Scientist: How does the starting minibinder sit on its target, an antibiotic biosynthesis monooxygenase from Actinomycetes?

Target sequence: MAFIQIIDYRTDCPEEVDRVLTEWINASAGRRTATRTRVCRDRDDPTHYMEILEFDSYDDAVVNSELTMTNATHEAFVPLCTEGPHFINLDVMRDESW

Starting binder, 64 residues: RSIEEEFERYLSIPDLTEEDVEEFRGKVFRALFLEFSHLPGEEWREKFDKHMGMIARLREKANQ

Co-folded model of the target and the binder:
């Protein structure tokens, strides 16, 4: 069952957060189990962001969460947040494409 | 097994290695992302800080 994790956060230093994500993308190539990520900014609050990660399964998300580079990324990321992060873990119950 | 229980188990290893520390670190982050996701932000940050302290203690031991 496909799985989505949303990381809901606020930051005053989005450029630093972006750099941390870039480092993870590079370091995790070939090992990460996330199939897609999108970083979104709240249209009504420019300090509020959500990153949306996609996985083929919950078990894949568990594997990804335990990777050394993923751990390092979150150690760098969390101090950059003024609020959160809040992790929302979702099973995909319906998936439509057209 | 809780993260506190895991911490005590790793702390008891006489010849703790960096690989052991990384294994514990993986368990911590899995819990933070997937098991503690329902916690309010302040409580989540308190757990994050506490668990970073546990990792630092194990890393200190592994370097001795």
């Amino acid at each position: 069952m496909a799985f989505i994790q949303i990381i809901d956060y606020r930051t005053d230093c989005p450029e630093e957060v972006d750099r941390v994500l870039t480092e993870w993308i590079n370091a995790s190539a070939g090992r990460r189990t996330a199939t897609r990520t999108r970083v979104c900014r709240d249209r009504d609050d420019p300090t509020h962001y959500m990153e949306i990660l996609e996985f083929d399964s919950y078990d894949d998300a568990v594997v990804n969460s335990e990777l050394t580079m993923t751990n390092a990324t979150h150690e760098a990321f969390v101090p950059l947040c003024t609020e959160g992060p809040h992790f929302i873990n979702l099973d995909v119950m319906r998936d439509e494409s057209w | 097994r809780s993260i506190e229980e895991e911490f005590e188990r790793y702390l008891s290893i006489p010849d703790l290695t960096e690989e052991d520390v990384e294994e514990f670190r993986g368990k911590v982050f899995r819990a933070l992302f997937l098991e503690f996701s329902h916690l309010p932000g302040e409580e989540w940050r308190e757990k994050f800080d506490k668990h970073m302290g546990m990792i630092a203690r194990l890393r200190e031991k592994a370097n001795q």

Colleague: All structures and binding changes here are computed, not measured. From the binder's second helix, F29, F33 and L34 rest against target residues including V62, H74 and F87, while R25 and R30 form salt bridges with the target's E75 and E66. The third helix brings W44, R45 and F48 against the target's V78.

Scientist: What does the first round, F33→I in the second helix, do?

Colleague: It is predicted to bind far more tightly and becomes the reference, the design that later substitutions build on and are compared with. Isoleucine keeps the packing against the target's H74 and F87 and the backbone hydrogen bond to N89, but gives up Q5 and S65. Binder R25 gains a hydrogen bond to target T68. Perhaps the smaller hydrophobic side chain lets the helix settle better.

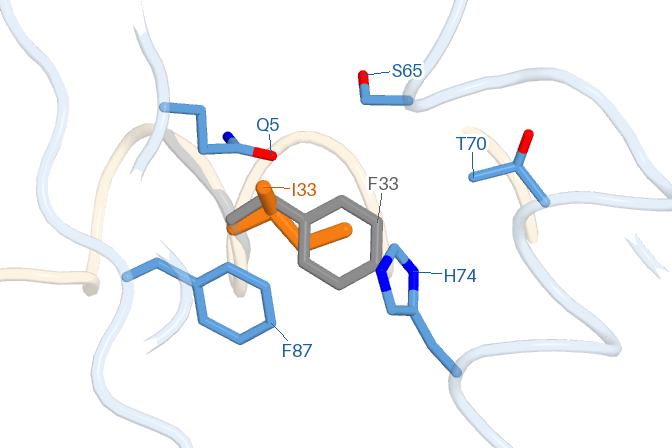
F33→I, with the old side chain gray, the new one orange, and target Q5, S65, H74 and F87 blue. Each close-up shows one of several predicted models, with close polar atoms joined by dashes; the text counts only contacts that most of the models share.

Scientist: And I33→R at the same position?

Colleague: Predicted binding is much weaker. Arginine adds hydrogen bonds to the target's S65, N71 and H74, but binder E22 and R25 lose theirs to target T68. Burying a charge probably costs more than the new bonds repay.

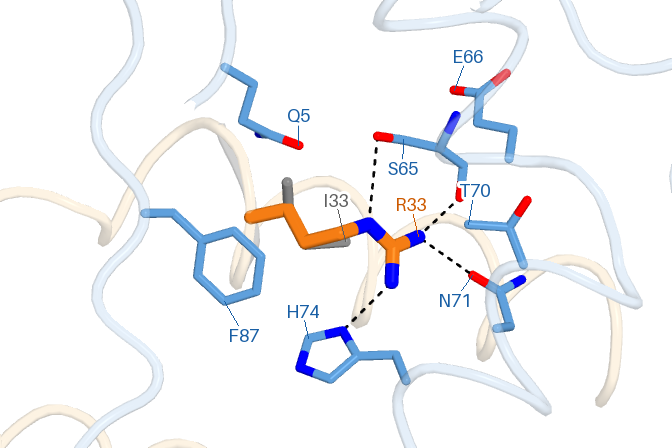
I33→R beside target S65, N71, H74 and F87.

Scientist: What about I55→L in the third helix?

Colleague: That design is predicted to bind worse. Either side chain only grazes the target's E75. Binder R59 gains a salt bridge to that glutamate and R25 loses its bond to target T68, a trade that doesn't clearly explain the result.

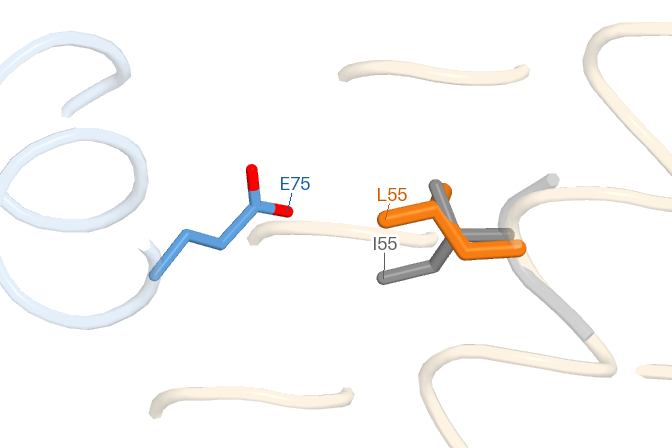
I55→L near target E75.

Scientist: How does G26→T in the second helix fare?

Colleague: It is predicted to be very damaging. Glycine lightly brushes the target's S65, E66 and N71. Threonine presses against E66, and the binder's hydrogen bonds to target T68 disappear. Branching so near the backbone may suit this tight helical site poorly.

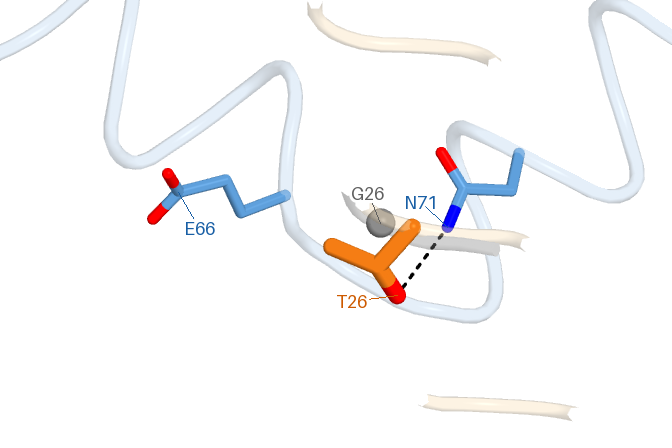
G26→T with target E66 and N71.

Scientist: And F48→S in the third helix?

Colleague: It is predicted to bind far more weakly. Phenylalanine covers the target's V78, whereas serine makes no lasting contact, and binder M52 also slips off target E75. A small polar group likely leaves the hydrophobic valine exposed.

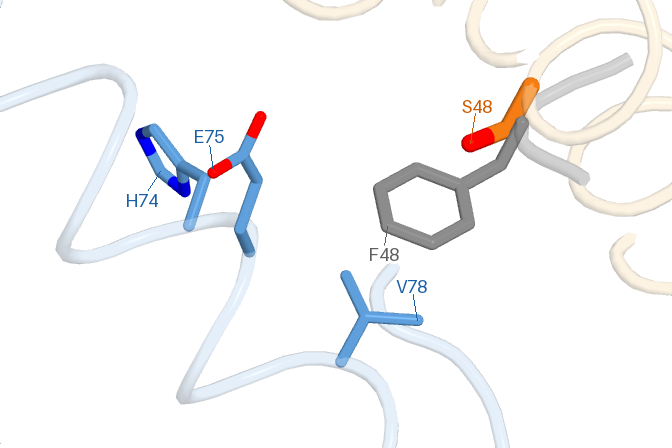
F48→S with target H74, E75 and V78.

Scientist: What happens with F48→I?

Colleague: Predicted binding is again much weaker. Isoleucine still reaches the target's V78, but binder R45 trades its packing there for a hydrogen bond to the backbone, and R25 lets go of target T68. Hydrophobicity alone seems insufficient without the ring's size and shape.

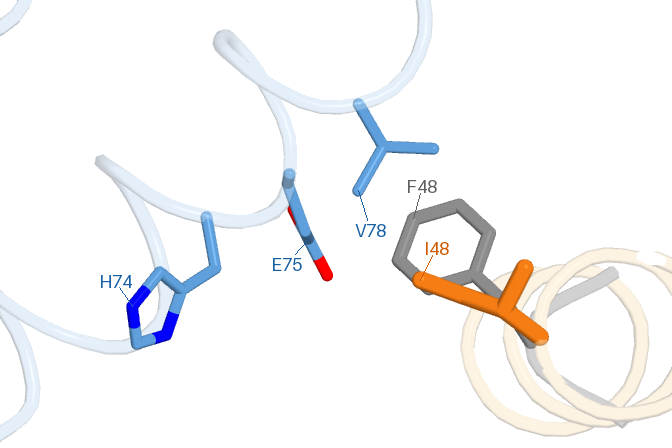
F48→I beside target H74, E75 and V78.

Scientist: What does F29→N do in the second helix?

Colleague: The substitution is predicted to be damaging. The ring lies across the target's N71, H74 and E75. Asparagine hydrogen-bonds to N71, H74 and the S65 backbone but packs only against N71, and those bonds apparently cannot replace the broad contact.

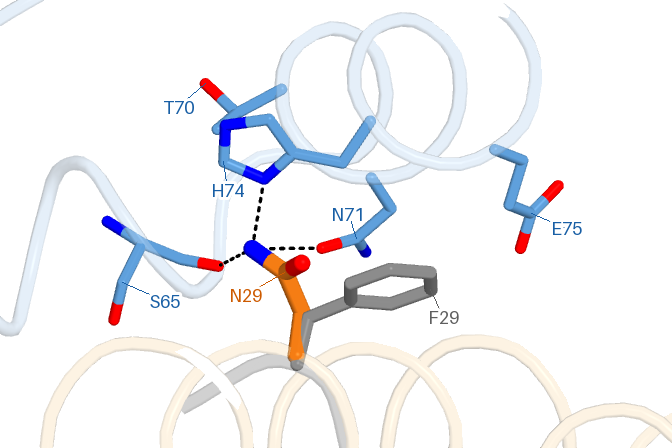
F29→N among target S65, N71, H74 and E75.

Scientist: And its neighbor, with R30→G?

Colleague: It is predicted to bind worse. Arginine lies against the target's V62 and pairs with E66, while glycine scarcely reaches the surface. Losing both packing and charge pairing is the likely cause, and glycine may also loosen the helix.

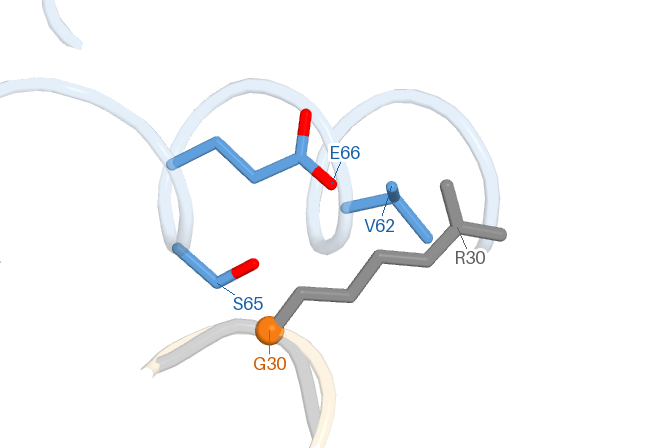
R30→G with target V62, S65 and E66.

Scientist: What comes of L34→F, a turn farther along?

Colleague: Predicted binding is stronger, so F34 joins I33 in the reference. Leucine contacts the target's Y58 and V62, and phenylalanine extends that to F3, A61, S65 and N89. Filling this largely hydrophobic patch seems to outweigh losing binder I33's contact with target H74 and binder S37's hydrogen bond to target N89.

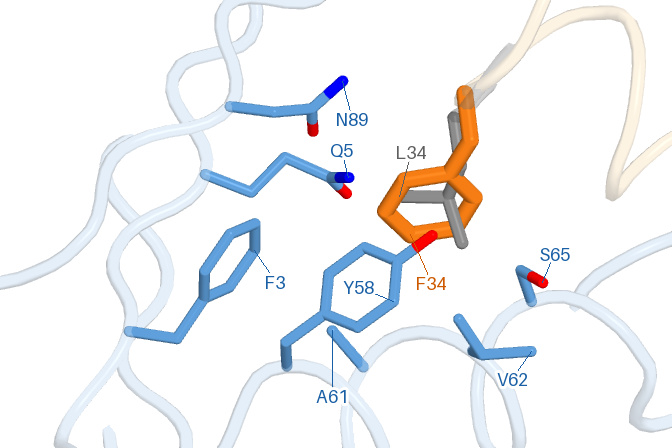
L34→F among target F3, Y58, A61, V62, S65 and N89.

Scientist: How does R25→E in the second helix compare with that reference?

Colleague: It is predicted to bind more weakly. Arginine hydrogen-bonds to the target's T68 and forms a salt bridge with E75. Glutamate keeps only the packing against target N71 and places a negative charge near E75, presumably turning attraction into repulsion.

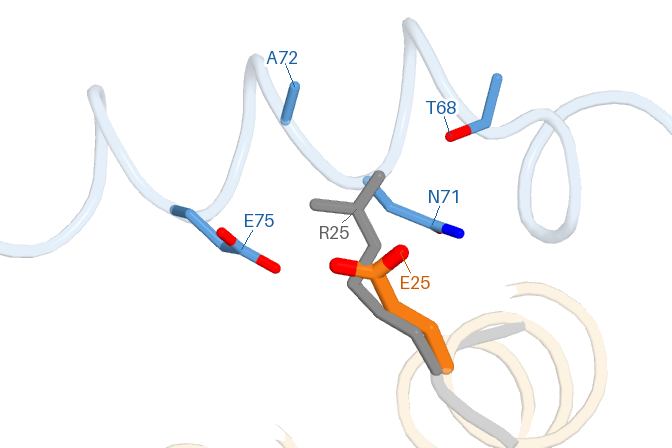
R25→E with target T68, N71 and E75.

Scientist: What about H51→A in the third helix?

Colleague: It is predicted to be tolerated, with no real change, so the reference stays. Neither residue has a persistent contact with the target, which suggests there is little to lose.

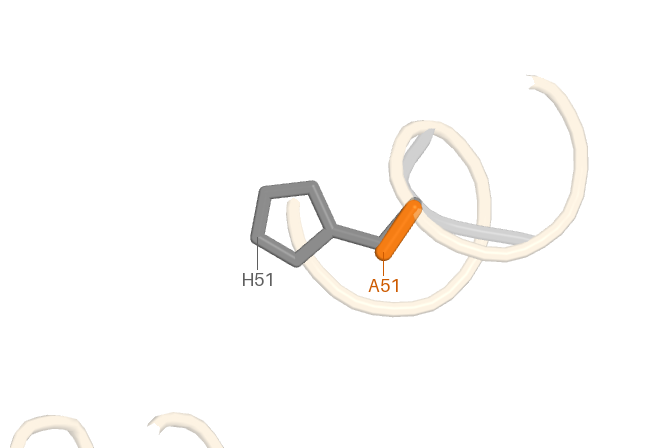
H51→A, with no target residue close enough to draw.

Scientist: And E22→Y in the second helix?

Colleague: Predicted binding is about the same. Glutamate's hydrogen bond to the target's T68 gives way to a glancing contact, while binder R59 gains a salt bridge to target E75. The changes may cancel, or both may be minor.

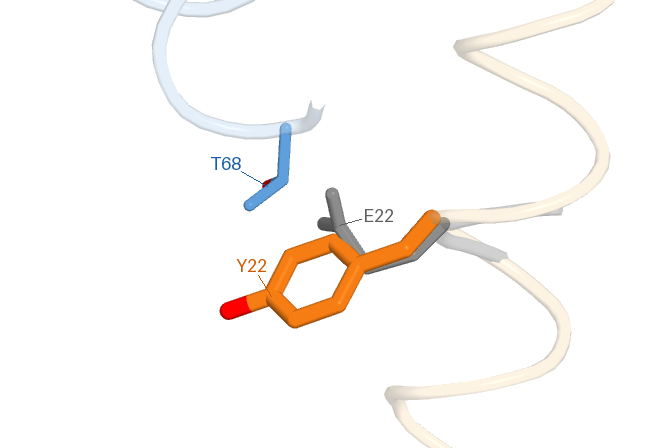
E22→Y near target T68.

Scientist: What does the round with I33→N show?

Colleague: The design is predicted to bind worse. Asparagine retains the contact with target F87 and the backbone bond to N89, so the contacts say little. A polar amide is plausibly a poorer partner for that aromatic ring than isoleucine.

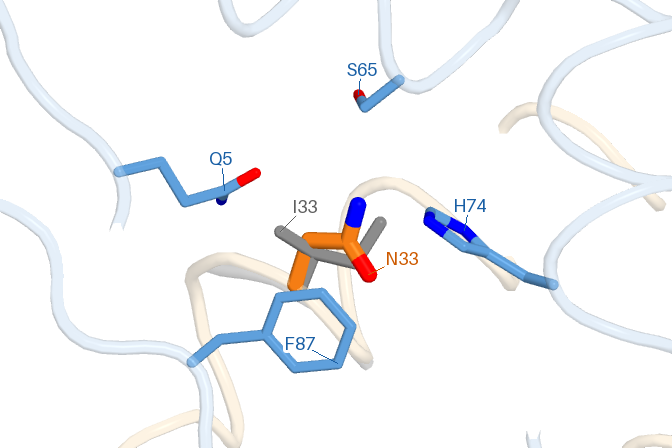
I33→N with target Q5, S65, H74 and F87.

Scientist: How about G26→H?

Colleague: Predicted binding is essentially unchanged, and the reference keeps glycine. Histidine rests against the target's E66 and T68 and hydrogen-bonds to N71 and the E66 backbone. That may compensate for the bonds to T68 that binder E22 and R25 lose. Threonine, on the earlier reference, brings a similar loss with no new bonds of its own.

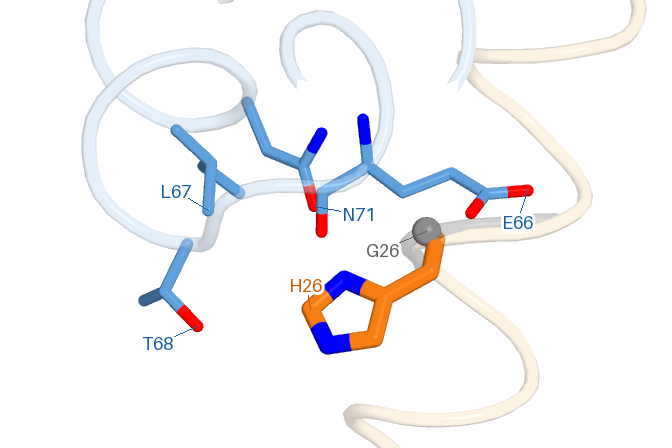
G26→H beside target E66, L67, T68 and N71.

Scientist: And M52→N in the third helix?

Colleague: It is predicted to be tolerated, without any gain. Methionine leans on the target's E75 and asparagine hardly reaches it, so that contact appears to contribute little.

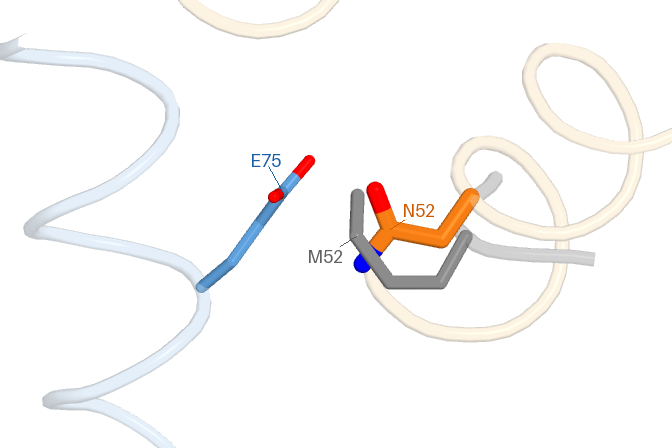
M52→N near target E75.

Scientist: What happens with F29→E?

Colleague: It is predicted to bind far worse. Glutamate hydrogen-bonds to the target's H74 but loses the ring's packing against H74 and E75, and binder R25 releases target T68. An acid close to E75 probably adds to the penalty.

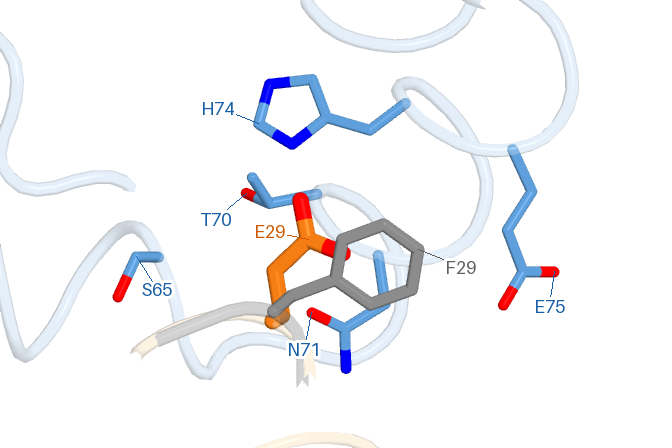
F29→E among target S65, N71, H74 and E75.

Scientist: How does W44→Y in the third helix turn out?

Colleague: Predicted binding is much weaker. Tryptophan spans the target's V78, P85 and F87. Tyrosine gains a hydrogen bond to target H74 but no longer covers V78, and the binder's bonds to target T68 also go. The larger ring system seems necessary to bridge this patch.

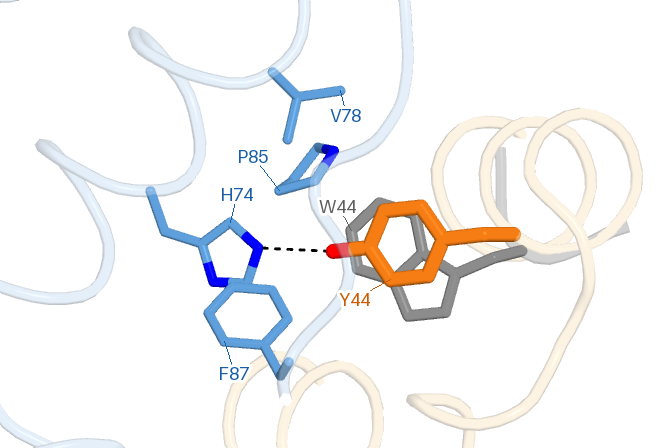
W44→Y with target H74, V78, P85 and F87.

Scientist: And F29→L?

Colleague: This substitution is predicted to be severely damaging. Leucine contacts the target's N71 but not H74 or E75, and again the bonds to T68 vanish. With polar, acidic and aliphatic replacements all falling short, the flat ring is likely what matters.

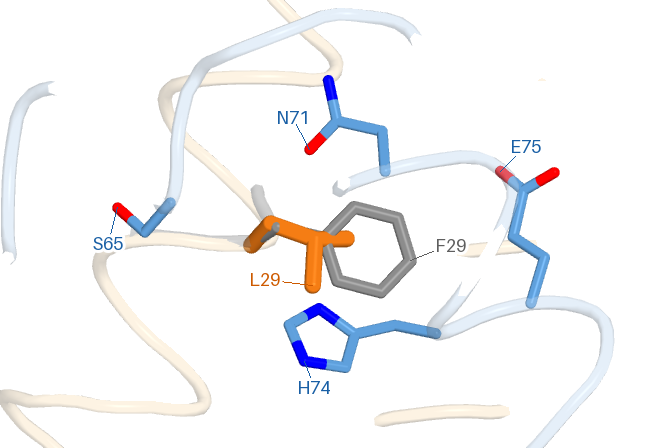
F29→L beside target S65, N71, H74 and E75.

Scientist: What about S37→Y, in the loop between the second and third helices?

Colleague: It is predicted to bind about equally well, so serine stays. Both residues contact the target's F87, and the larger side chain finds no additional partner.

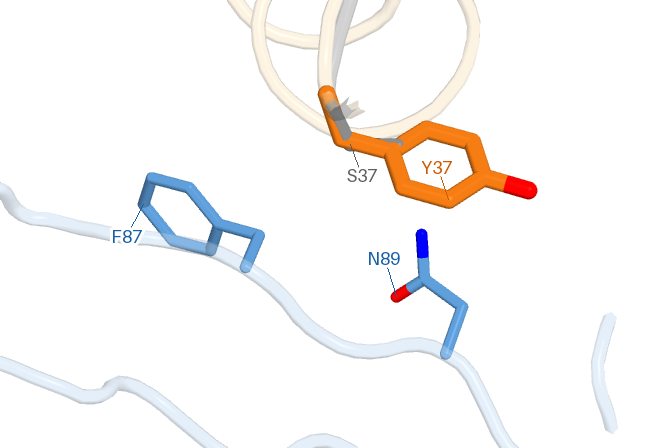
S37→Y with target F87 and N89.

Scientist: Which design comes out best overall?

Colleague: The one carrying F33→I and L34→F, which has a confidently modelled interface and is predicted to bind far more tightly than the start.

Its sequence: RSIEEEFERYLSIPDLTEEDVEEFRGKVFRALIFEFSHLPGEEWREKFDKHMGMIARLREKANQ

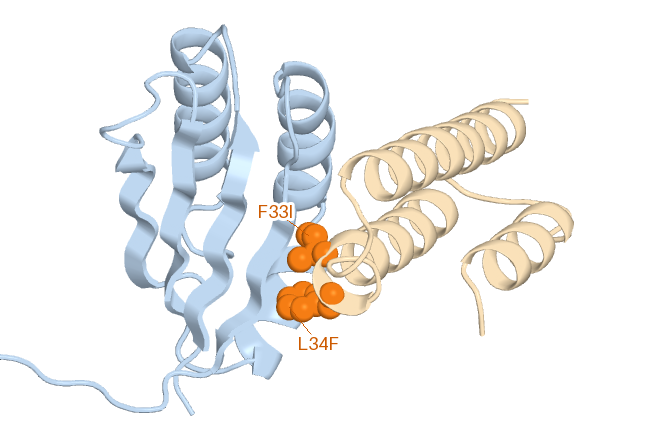
The final complex, with the target pale blue, the binder pale orange, and the changed side chains, I33 and F34, as orange spheres.

Scientist: So what does this target want from a binder?

Colleague: The predictions favor hydrophobic side chains matched in shape to each site. On the binder's second helix, that means a compact isoleucine at 33 against target F87, phenylalanine at 34 reaching target F3, Y58 and V62, and phenylalanine at 29 across target N71, H74 and E75. On the third, they favor the large rings of W44 and F48 over target V78. Arginines at 25 and 30 complement the target's E75 and E66.

Binder positions 22, 37, 51 and 52 each accept the one replacement tried, while 55 does better with isoleucine than leucine. The predictions argue against threonine at 26, an acid at 25, polar or charged residues at 29 and 33, and smaller side chains at 29, 44 and 48, even when they bring new hydrogen bonds.